Biochemist: The starting design is a 93-residue minibinder against a YCII-related domain-containing protein from Pseudomonadota.

Target: MFIVNLKYTLGLDLSSVEKFITEHRKFLDTCYDKGYFILSGPIHPRIGGIILANIEKLSQLKDILREDPFYINNIAEYEITNFTPTKWHKNLNIFFQKHE

Starting design: SEAELLKELYEELDRLKKRAEGGDISAVNDMARAIKRFYLENPDFNDAISIFLGSAVNRLEELAEKGTYEEIKEFMRRLVKSVREAVKKLEAQ

A model of the two together, with the target as the first chain:
């Protein structure tokens, strides 16, 4: 599984954010509908965001993230950390528990 | 209002920019902290402006570590101008 750290890197181009924010939100909605992402949210203070990605392969995750309008338009960059969850709340078993 | 809140931030950033122009380069760190405090006090602020300000914090902190005096002053001038323009957009809504 992966933690994705999104960092805003656009410099001072507010109009670019205004132009692409709706498409970015639709990109996220699509990723949730396809089961790629479990949760995401802004970092406080809002220097970026965090995404918990339910993706097995790094190459697949990179292909998905390349379609983000914020990435395409140089508003944000990604840092990806691979990790193995070992503990989680029982209500999240559908995401983390392996079936035998 | 969001316009009034952002105008208060603009006025603080403009004072900090003037401090840096007067030779006090530590004002770059104070500018990043002022924006971070604004976020903490206004967590539901306009989404596009919040993203823009977050990018500005990332750049201010990079410049505070590695930037020249001239690079810091130039970015602070551009940032203050951009925040003023954002205030005007909010006032027009």
């Amino acid at each position: 599984m992966f933690i994705v750290n999104l960092k805003y890197t656009l410099g001072l181009d507010l109009s670019s954010v205004e132009k692409f924010i709706t498409e970015h939100r639709k990109f996220l909605d699509t990723c949730y509908d396809k089961g790629y992402f479990i949760l995401s949210g802004p970092i406080h203070p809002r220097i970026g965001g965090i995404i918990l990605a339910n993706i097995e392969k790094l190459s697949q995750l990179k292909d998905i993230l390349r379609e983000d309008p914020f990435y395409i338009n140089n508003i944000a960059e990604y840092e990806i950390t691979n990790f193995t969850p070992t503990k989680w709340h029982k209500n999240l078993n559908i995401f983390f528990q392996k079936h035998e | 209002s969001e316009a009034e809140l952002l105008k208060e931030l603009y006025e603080e950033l403009d004072r900090l920019k003037k401090r840096a122009e007067g030779g006090d380069i530590s004002a770059v760190n104070d500018m990043a902290r002022a924006i971070k405090r604004f976020y903490l006090e206004n967590p539901d602020f306009n989404d596009a402006i919040s993203i823009f300000l977050g990018s500005a914090v990332n750049r201010l902190e990079e410049l505070a570590e590695k930037g020249t005096y001239e690079e810091i002053k130039e970015f602070m001038r551009r940032l203050v101008k951009s925040v003023r323009e954002a205030v005007k957009k909010l006032e027009a809504q």

How does it sit?

Structural biologist: Binder helix 3 supplies most of the interface. Its Ile51 and Phe52 meet a hydrophobic surface, Ser55 and Asn58 hydrogen-bond to target backbone, and Asp47 forms salt bridges with target Arg25 and Arg46. Helix 2 rests against target Pro45, and helix 4 against target Leu12. None of these binders has been made or assayed; structures and outcomes alike are predictions.

Biochemist: Call the best binder so far the parent sequence. How does editing its Phe52 to Val affect affinity?

Structural biologist: Predicted affinity increases, and this mutant becomes the parent sequence. Valine still touches target Leu12 and Leu14, while binder Ser82 now reaches that Leu12. The smaller side chain may fit more easily here.

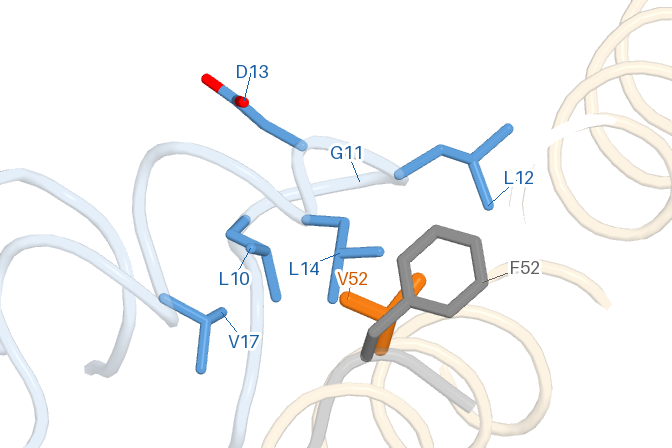
Phe52 to Val beside target Leu12 and Leu14, with the old side chain gray, the new orange and target residues blue. Each close-up shows one of several predicted models, with close polar atoms joined by dashes; the text follows the consensus of the predictions, so the two can differ.

Biochemist: Is a mutant with Ser55 to Leu, Asn58 to Gln and Arg78 to Ser tighter or looser?

Structural biologist: Far looser, by prediction, with no reliable placement on the target. Disrupting the backbone hydrogen bonds made by binder Ser55 and Asn58 could be responsible, but the edits aren't separated.

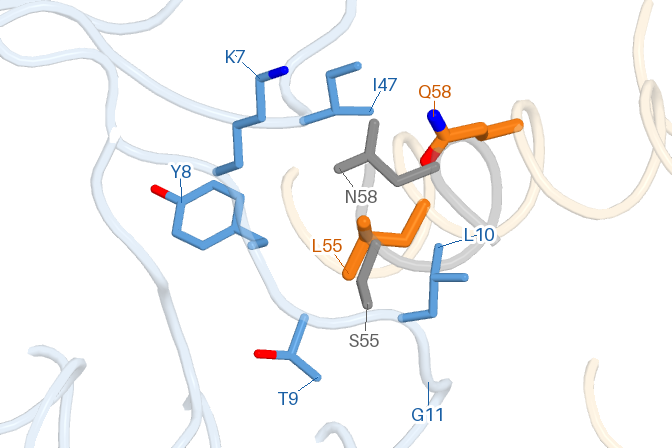
Ser55 to Leu and Asn58 to Gln near target Tyr8, Leu10 and Ile47.

Biochemist: Are Tyr39 to Arg, Ala48 to Phe and Leu79 to Ala neutral together?

Structural biologist: No, they're predicted to be very detrimental. The original residues touch target His44 through Arg46, Val17 and Leu12, respectively. The mutant's position is uncertain, so its contacts can't identify a cause.

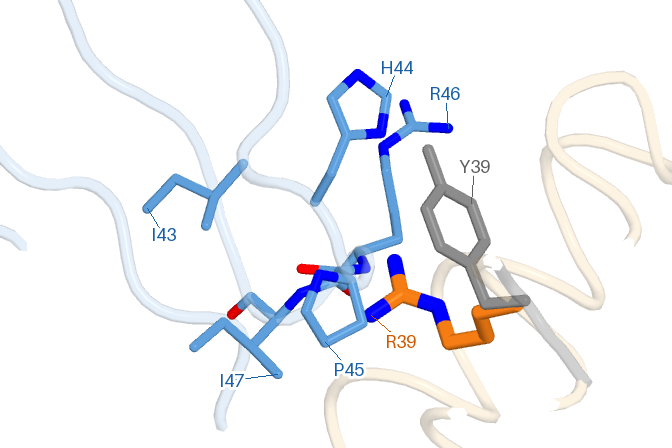
Tyr39 to Arg, overlaid on the earlier design's pose, near target His44, Pro45 and Arg46.

Biochemist: What would you expect from Glu65 to Lys?

Structural biologist: Expect roughly unchanged binding, so the parent sequence stays. Neither side chain at this helix 3 position consistently touches the target, which probably makes the charge reversal harmless.

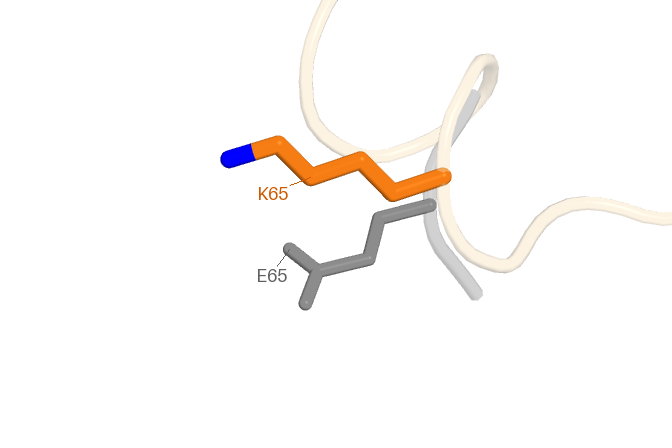
Glu65 to Lys, with no target residue near enough to draw.

Biochemist: Evaluate Lys36 to Tyr, Tyr39 to Leu and Ser82 to Ala.

Structural biologist: There's no discernible effect on computed affinity, and they aren't kept. Tyr36 and Ala82 preserve contacts with target Pro45 and Leu12, respectively. Leu39 gives up target His44 and Arg46 but holds Pro45, where binder Leu40 joins it, perhaps compensating.

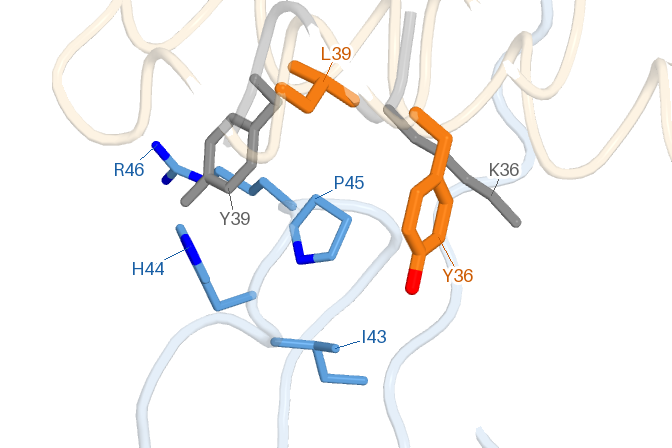
Tyr39 to Leu and Lys36 to Tyr around target Pro45.

Biochemist: Does Ser55 to Trp tighten or loosen binding?

Structural biologist: It loosens predicted binding greatly. Tryptophan lies against target Tyr8, Thr9, Gly11 and Leu12, but loses serine's hydrogen bonds to the backbone of target Leu10 and Gly11. Extra surface apparently can't replace a small hydroxyl fitted to that loop.

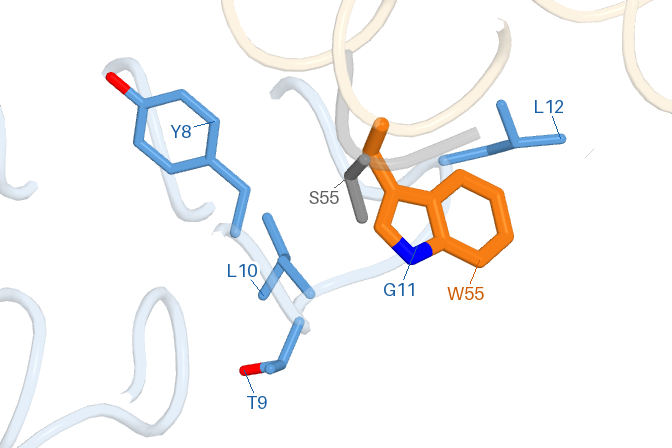
Ser55 to Trp beside target Tyr8 through Leu12.

Biochemist: Is combining Tyr39 to Trp, Ile51 to Phe and Ser82 to Gly neutral?

Structural biologist: No, it's strongly detrimental in the predictions, leaving no dependable bound structure. Binder Ile51 normally nestles among target Tyr8, Val17, Arg46 and Phe70. A ring might crowd that space, though bulkier tryptophan or helix-weakening glycine could also contribute.

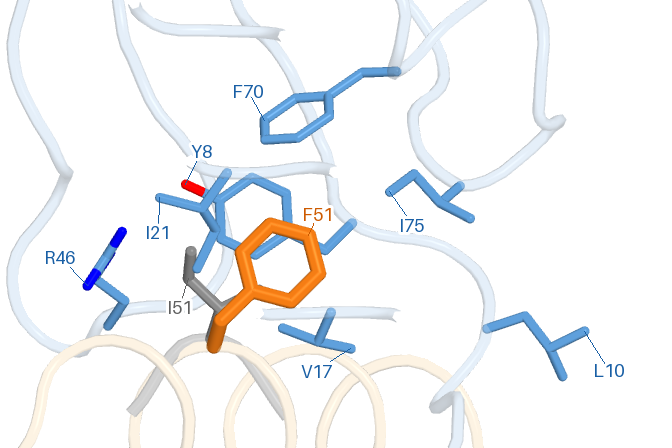
Ile51 to Phe among target Tyr8, Val17 and Phe70.

Biochemist: What should happen with Tyr39 to Lys, Ser55 to Asp and Ala56 to Tyr?

Structural biologist: Expect much weaker binding, with the arrangement unresolved. Binder Ala56 only grazes target Gly11 and Leu12, beside the serine's hydrogen bonds. Charge and bulk may both suit this loop poorly.

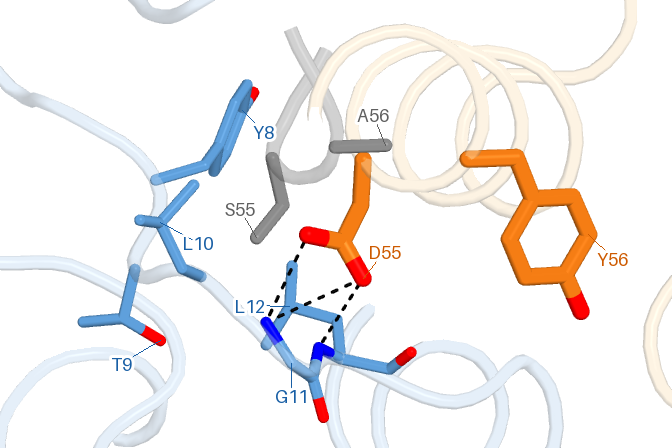
Ser55 to Asp and Ala56 to Tyr near target Leu10, Gly11 and Leu12.

Biochemist: How does Ser55 to Tyr affect affinity?

Structural biologist: Modelled affinity decreases. Like tryptophan, tyrosine covers the target loop without serine's hydrogen bonds, and binder Asn58 also loses its bond to target Tyr8. This hydroxyl probably sits too far out to substitute.

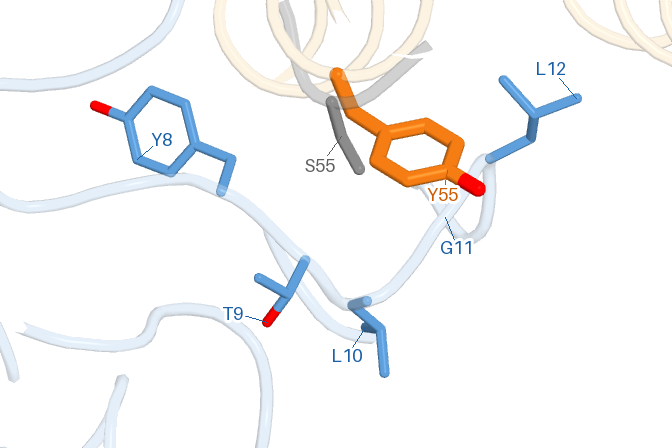
Ser55 to Tyr beside target Tyr8 through Leu12.

Biochemist: Is the Ser82 to Tyr mutant tighter or looser than the parent sequence?

Structural biologist: Much looser, as modelled. This helix 4 residue leaves target Leu12 for Leu14 and Glu18, hydrogen-bonding to the glutamate. Meanwhile, binder Asp47 and Ala48 lose target Ile21 and Val17, suggesting the ring displaces helix 3.

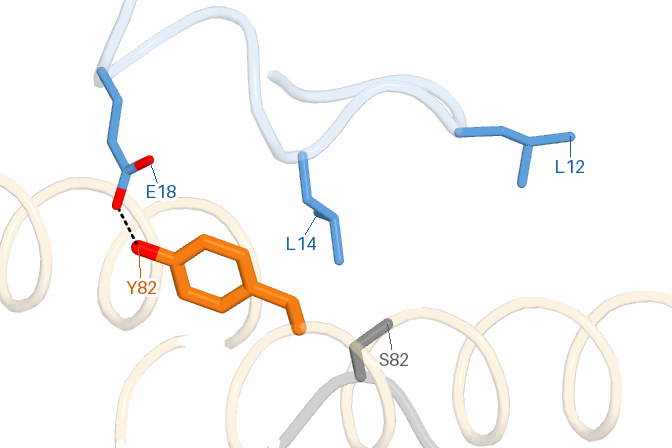
Ser82 to Tyr near target Leu12, Leu14 and Glu18.

Biochemist: Are Tyr39 to Glu, Ile51 to Met and Val52 to Ser neutral?

Structural biologist: No, they're predicted to be detrimental. Glu39 loses target His44, Met51 trades target Val17 and Arg46 for Leu10 and Ile21, and Ser52 merely brushes the leucines that valine rests on. Reduced hydrophobic packing is one plausible cause.

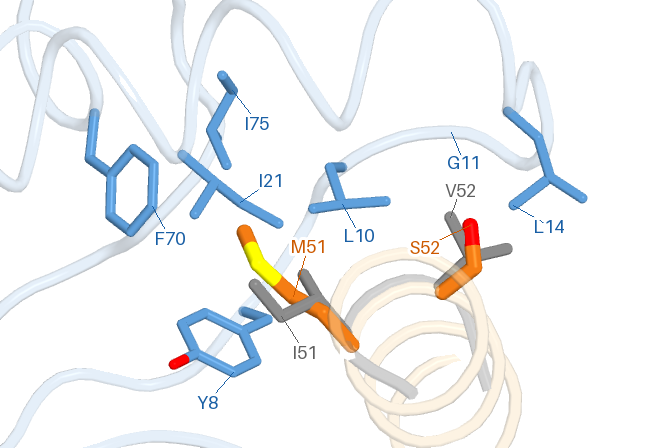
Ile51 to Met and Val52 to Ser near target Tyr8, Leu14 and Phe70.

Biochemist: What would you expect from Tyr39 to Phe?

Structural biologist: Expect stronger binding, probably, so this edit joins Val52 in the parent sequence. The helix 2 ring stays on target Pro45 and Arg46 but loses His44, including the hydrogen bond. Nonpolar contact seems to matter more here than the hydroxyl.

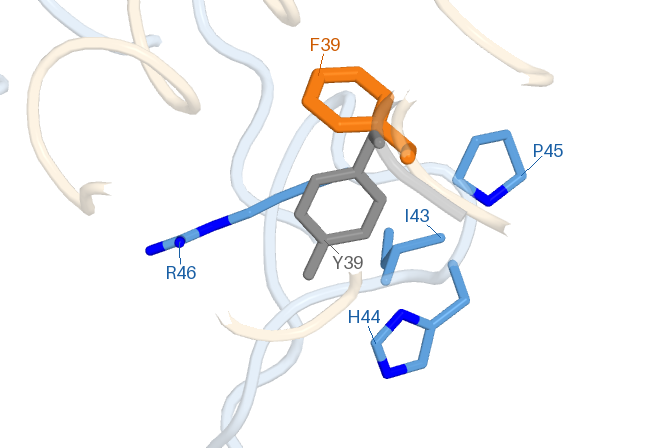
Tyr39 to Phe beside target His44, Pro45 and Arg46.

Biochemist: Evaluate Phe39 to Asp, Ser55 to Leu and Asn58 to Asp.

Structural biologist: Predicted affinity falls sharply, and no trustworthy pose emerges. Charge replaces the ring against target Pro45, and the serine and asparagine that bond to target backbone are gone. Any of these could contribute.

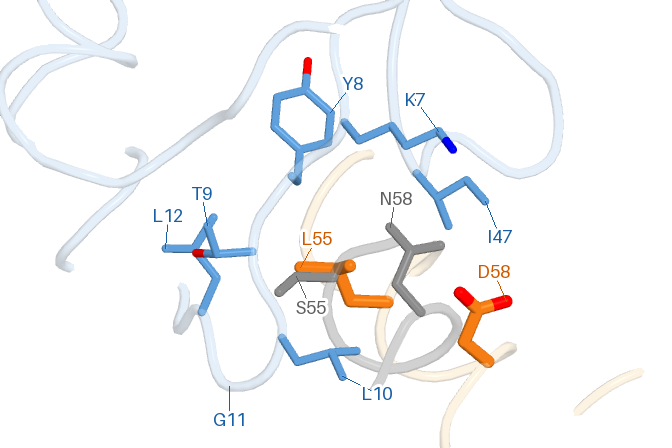
Ser55 to Leu and Asn58 to Asp near target Tyr8, Gly11 and Ile47.

Biochemist: Is Phe45 to Leu tighter or looser?

Structural biologist: Looser, by prediction. This binder loop residue only skims target Arg46, and leucine makes no lasting contact. Binder Asp47 also loses target Ile21, but these small changes don't clearly explain the result.

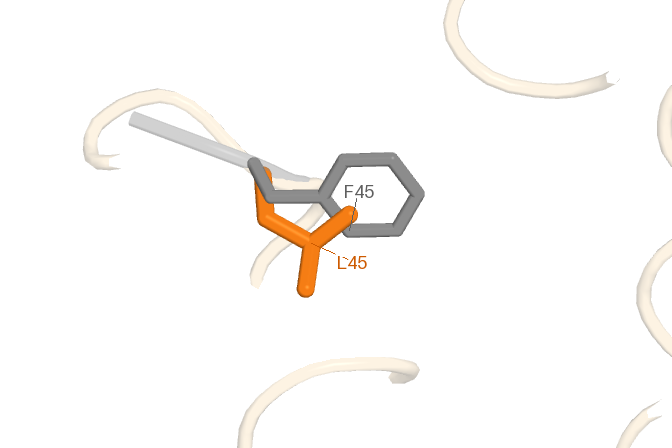
Phe45 to Leu, with no target residue close enough to show.

Biochemist: Are Ala20 to Leu, Phe39 to Leu and Val52 to Met neutral together?

Structural biologist: No, they're predicted to be beneficial, and all enter the parent sequence. Met52 keeps target Leu12 and Leu14. Leu39 retains target Pro45 but not Arg46, while binder Leu40 gains target His44 and Pro45. Leu20, in helix 1, makes no consistent target contact. Flexible nonpolar side chains may settle better here, but no single edit can take the credit.

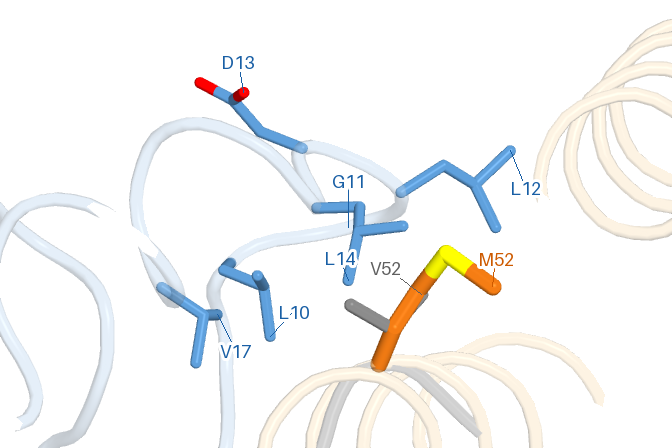
Val52 to Met beside target Leu12 and Leu14.

Biochemist: What should Asp47 to Glu do?

Structural biologist: Expect about the same binding, so aspartate stays. Glutamate keeps the salt bridges to target Arg25 and Arg46 and adds packing against target Ile21 and Arg46. Charge apparently matters more than length.

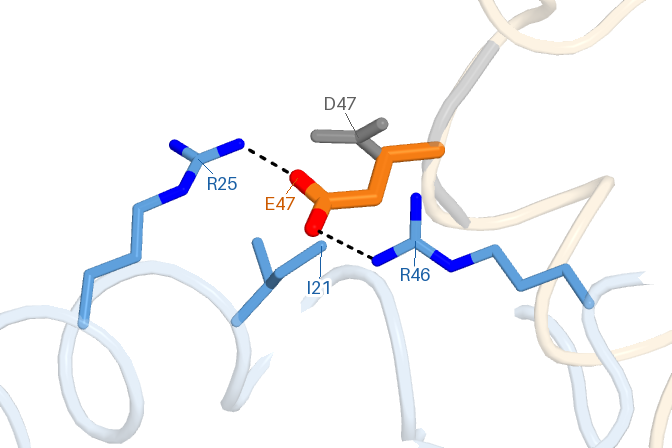
Asp47 to Glu near target Ile21, Arg25 and Arg46.

Biochemist: How does Ile49 to Met affect affinity?

Structural biologist: Computed affinity is essentially unchanged, and isoleucine stays. Either helix 3 side chain offers target Leu14 a nonpolar surface. A regained contact between binder Ile51 and target Arg46 brings no evident benefit.

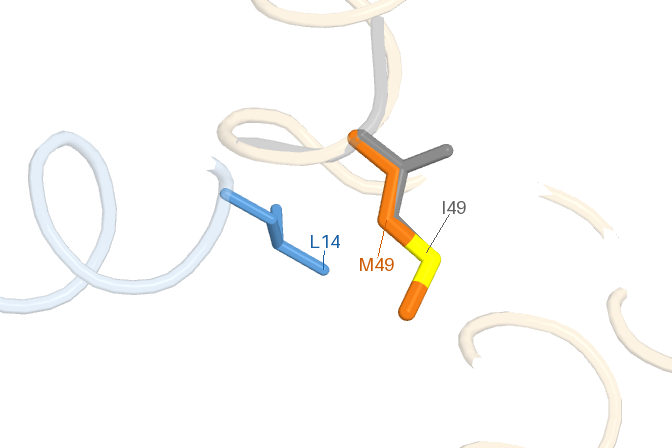
Ile49 to Met beside target Leu14.

Biochemist: Is a mutant with Met52 to Leu, Asn58 to Asp and Leu79 to Ile tighter or looser?

Structural biologist: Far looser, as predicted. Leu52 and Ile79 keep their hydrophobic partners. Asp58 gains a salt bridge to target Lys7 but loses the backbone bonds to target Tyr8 and Ile47, and binder Ser55 loses its bond to target Leu10. Aspartate lacks asparagine's hydrogen-bond donor, a plausible cause that this combination doesn't isolate.

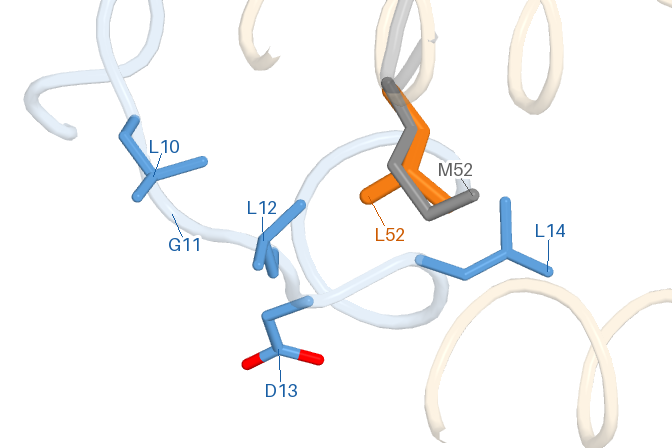
Met52 to Leu near target Leu12, Asp13 and Leu14.

Biochemist: Which design comes out best?

Structural biologist: The one carrying Ala20 to Leu, Tyr39 to Leu and Phe52 to Met relative to the start. It's predicted to bind far better, with a confidently modelled interface.

Final design: SEAELLKELYEELDRLKKRLEGGDISAVNDMARAIKRFLLENPDFNDAISIMLGSAVNRLEELAEKGTYEEIKEFMRRLVKSVREAVKKLEAQ

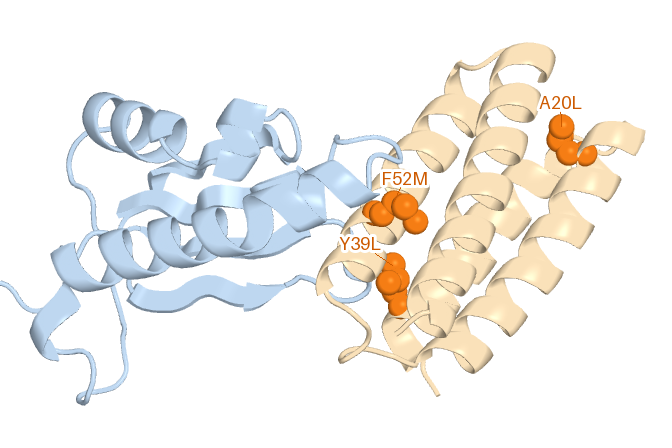
The final complex, with the target pale blue, the binder pale orange and side chains differing from the start as orange spheres.

Biochemist: So what does this target want from a binder?

Structural biologist: The predictions favor hydrogen bonds to its backbone from binder Ser55 and Asn58, surrounded by nonpolar packing. That means Ile51 against target Tyr8, Val17 and Phe70, methionine or valine at binder position 52 against target Leu12 and Leu14, and leucine or phenylalanine at binder position 39 against target Pro45. Either acidic residue serves at binder position 47, facing the target arginines, and isoleucine or methionine at 49.

They favor keeping binder Phe45 and avoiding large rings at binder positions 55 and 82. More tentatively, since the evidence comes from combined edits, they disfavor charge at 39, a polar residue at 52, and replacing Ile51 or Asn58.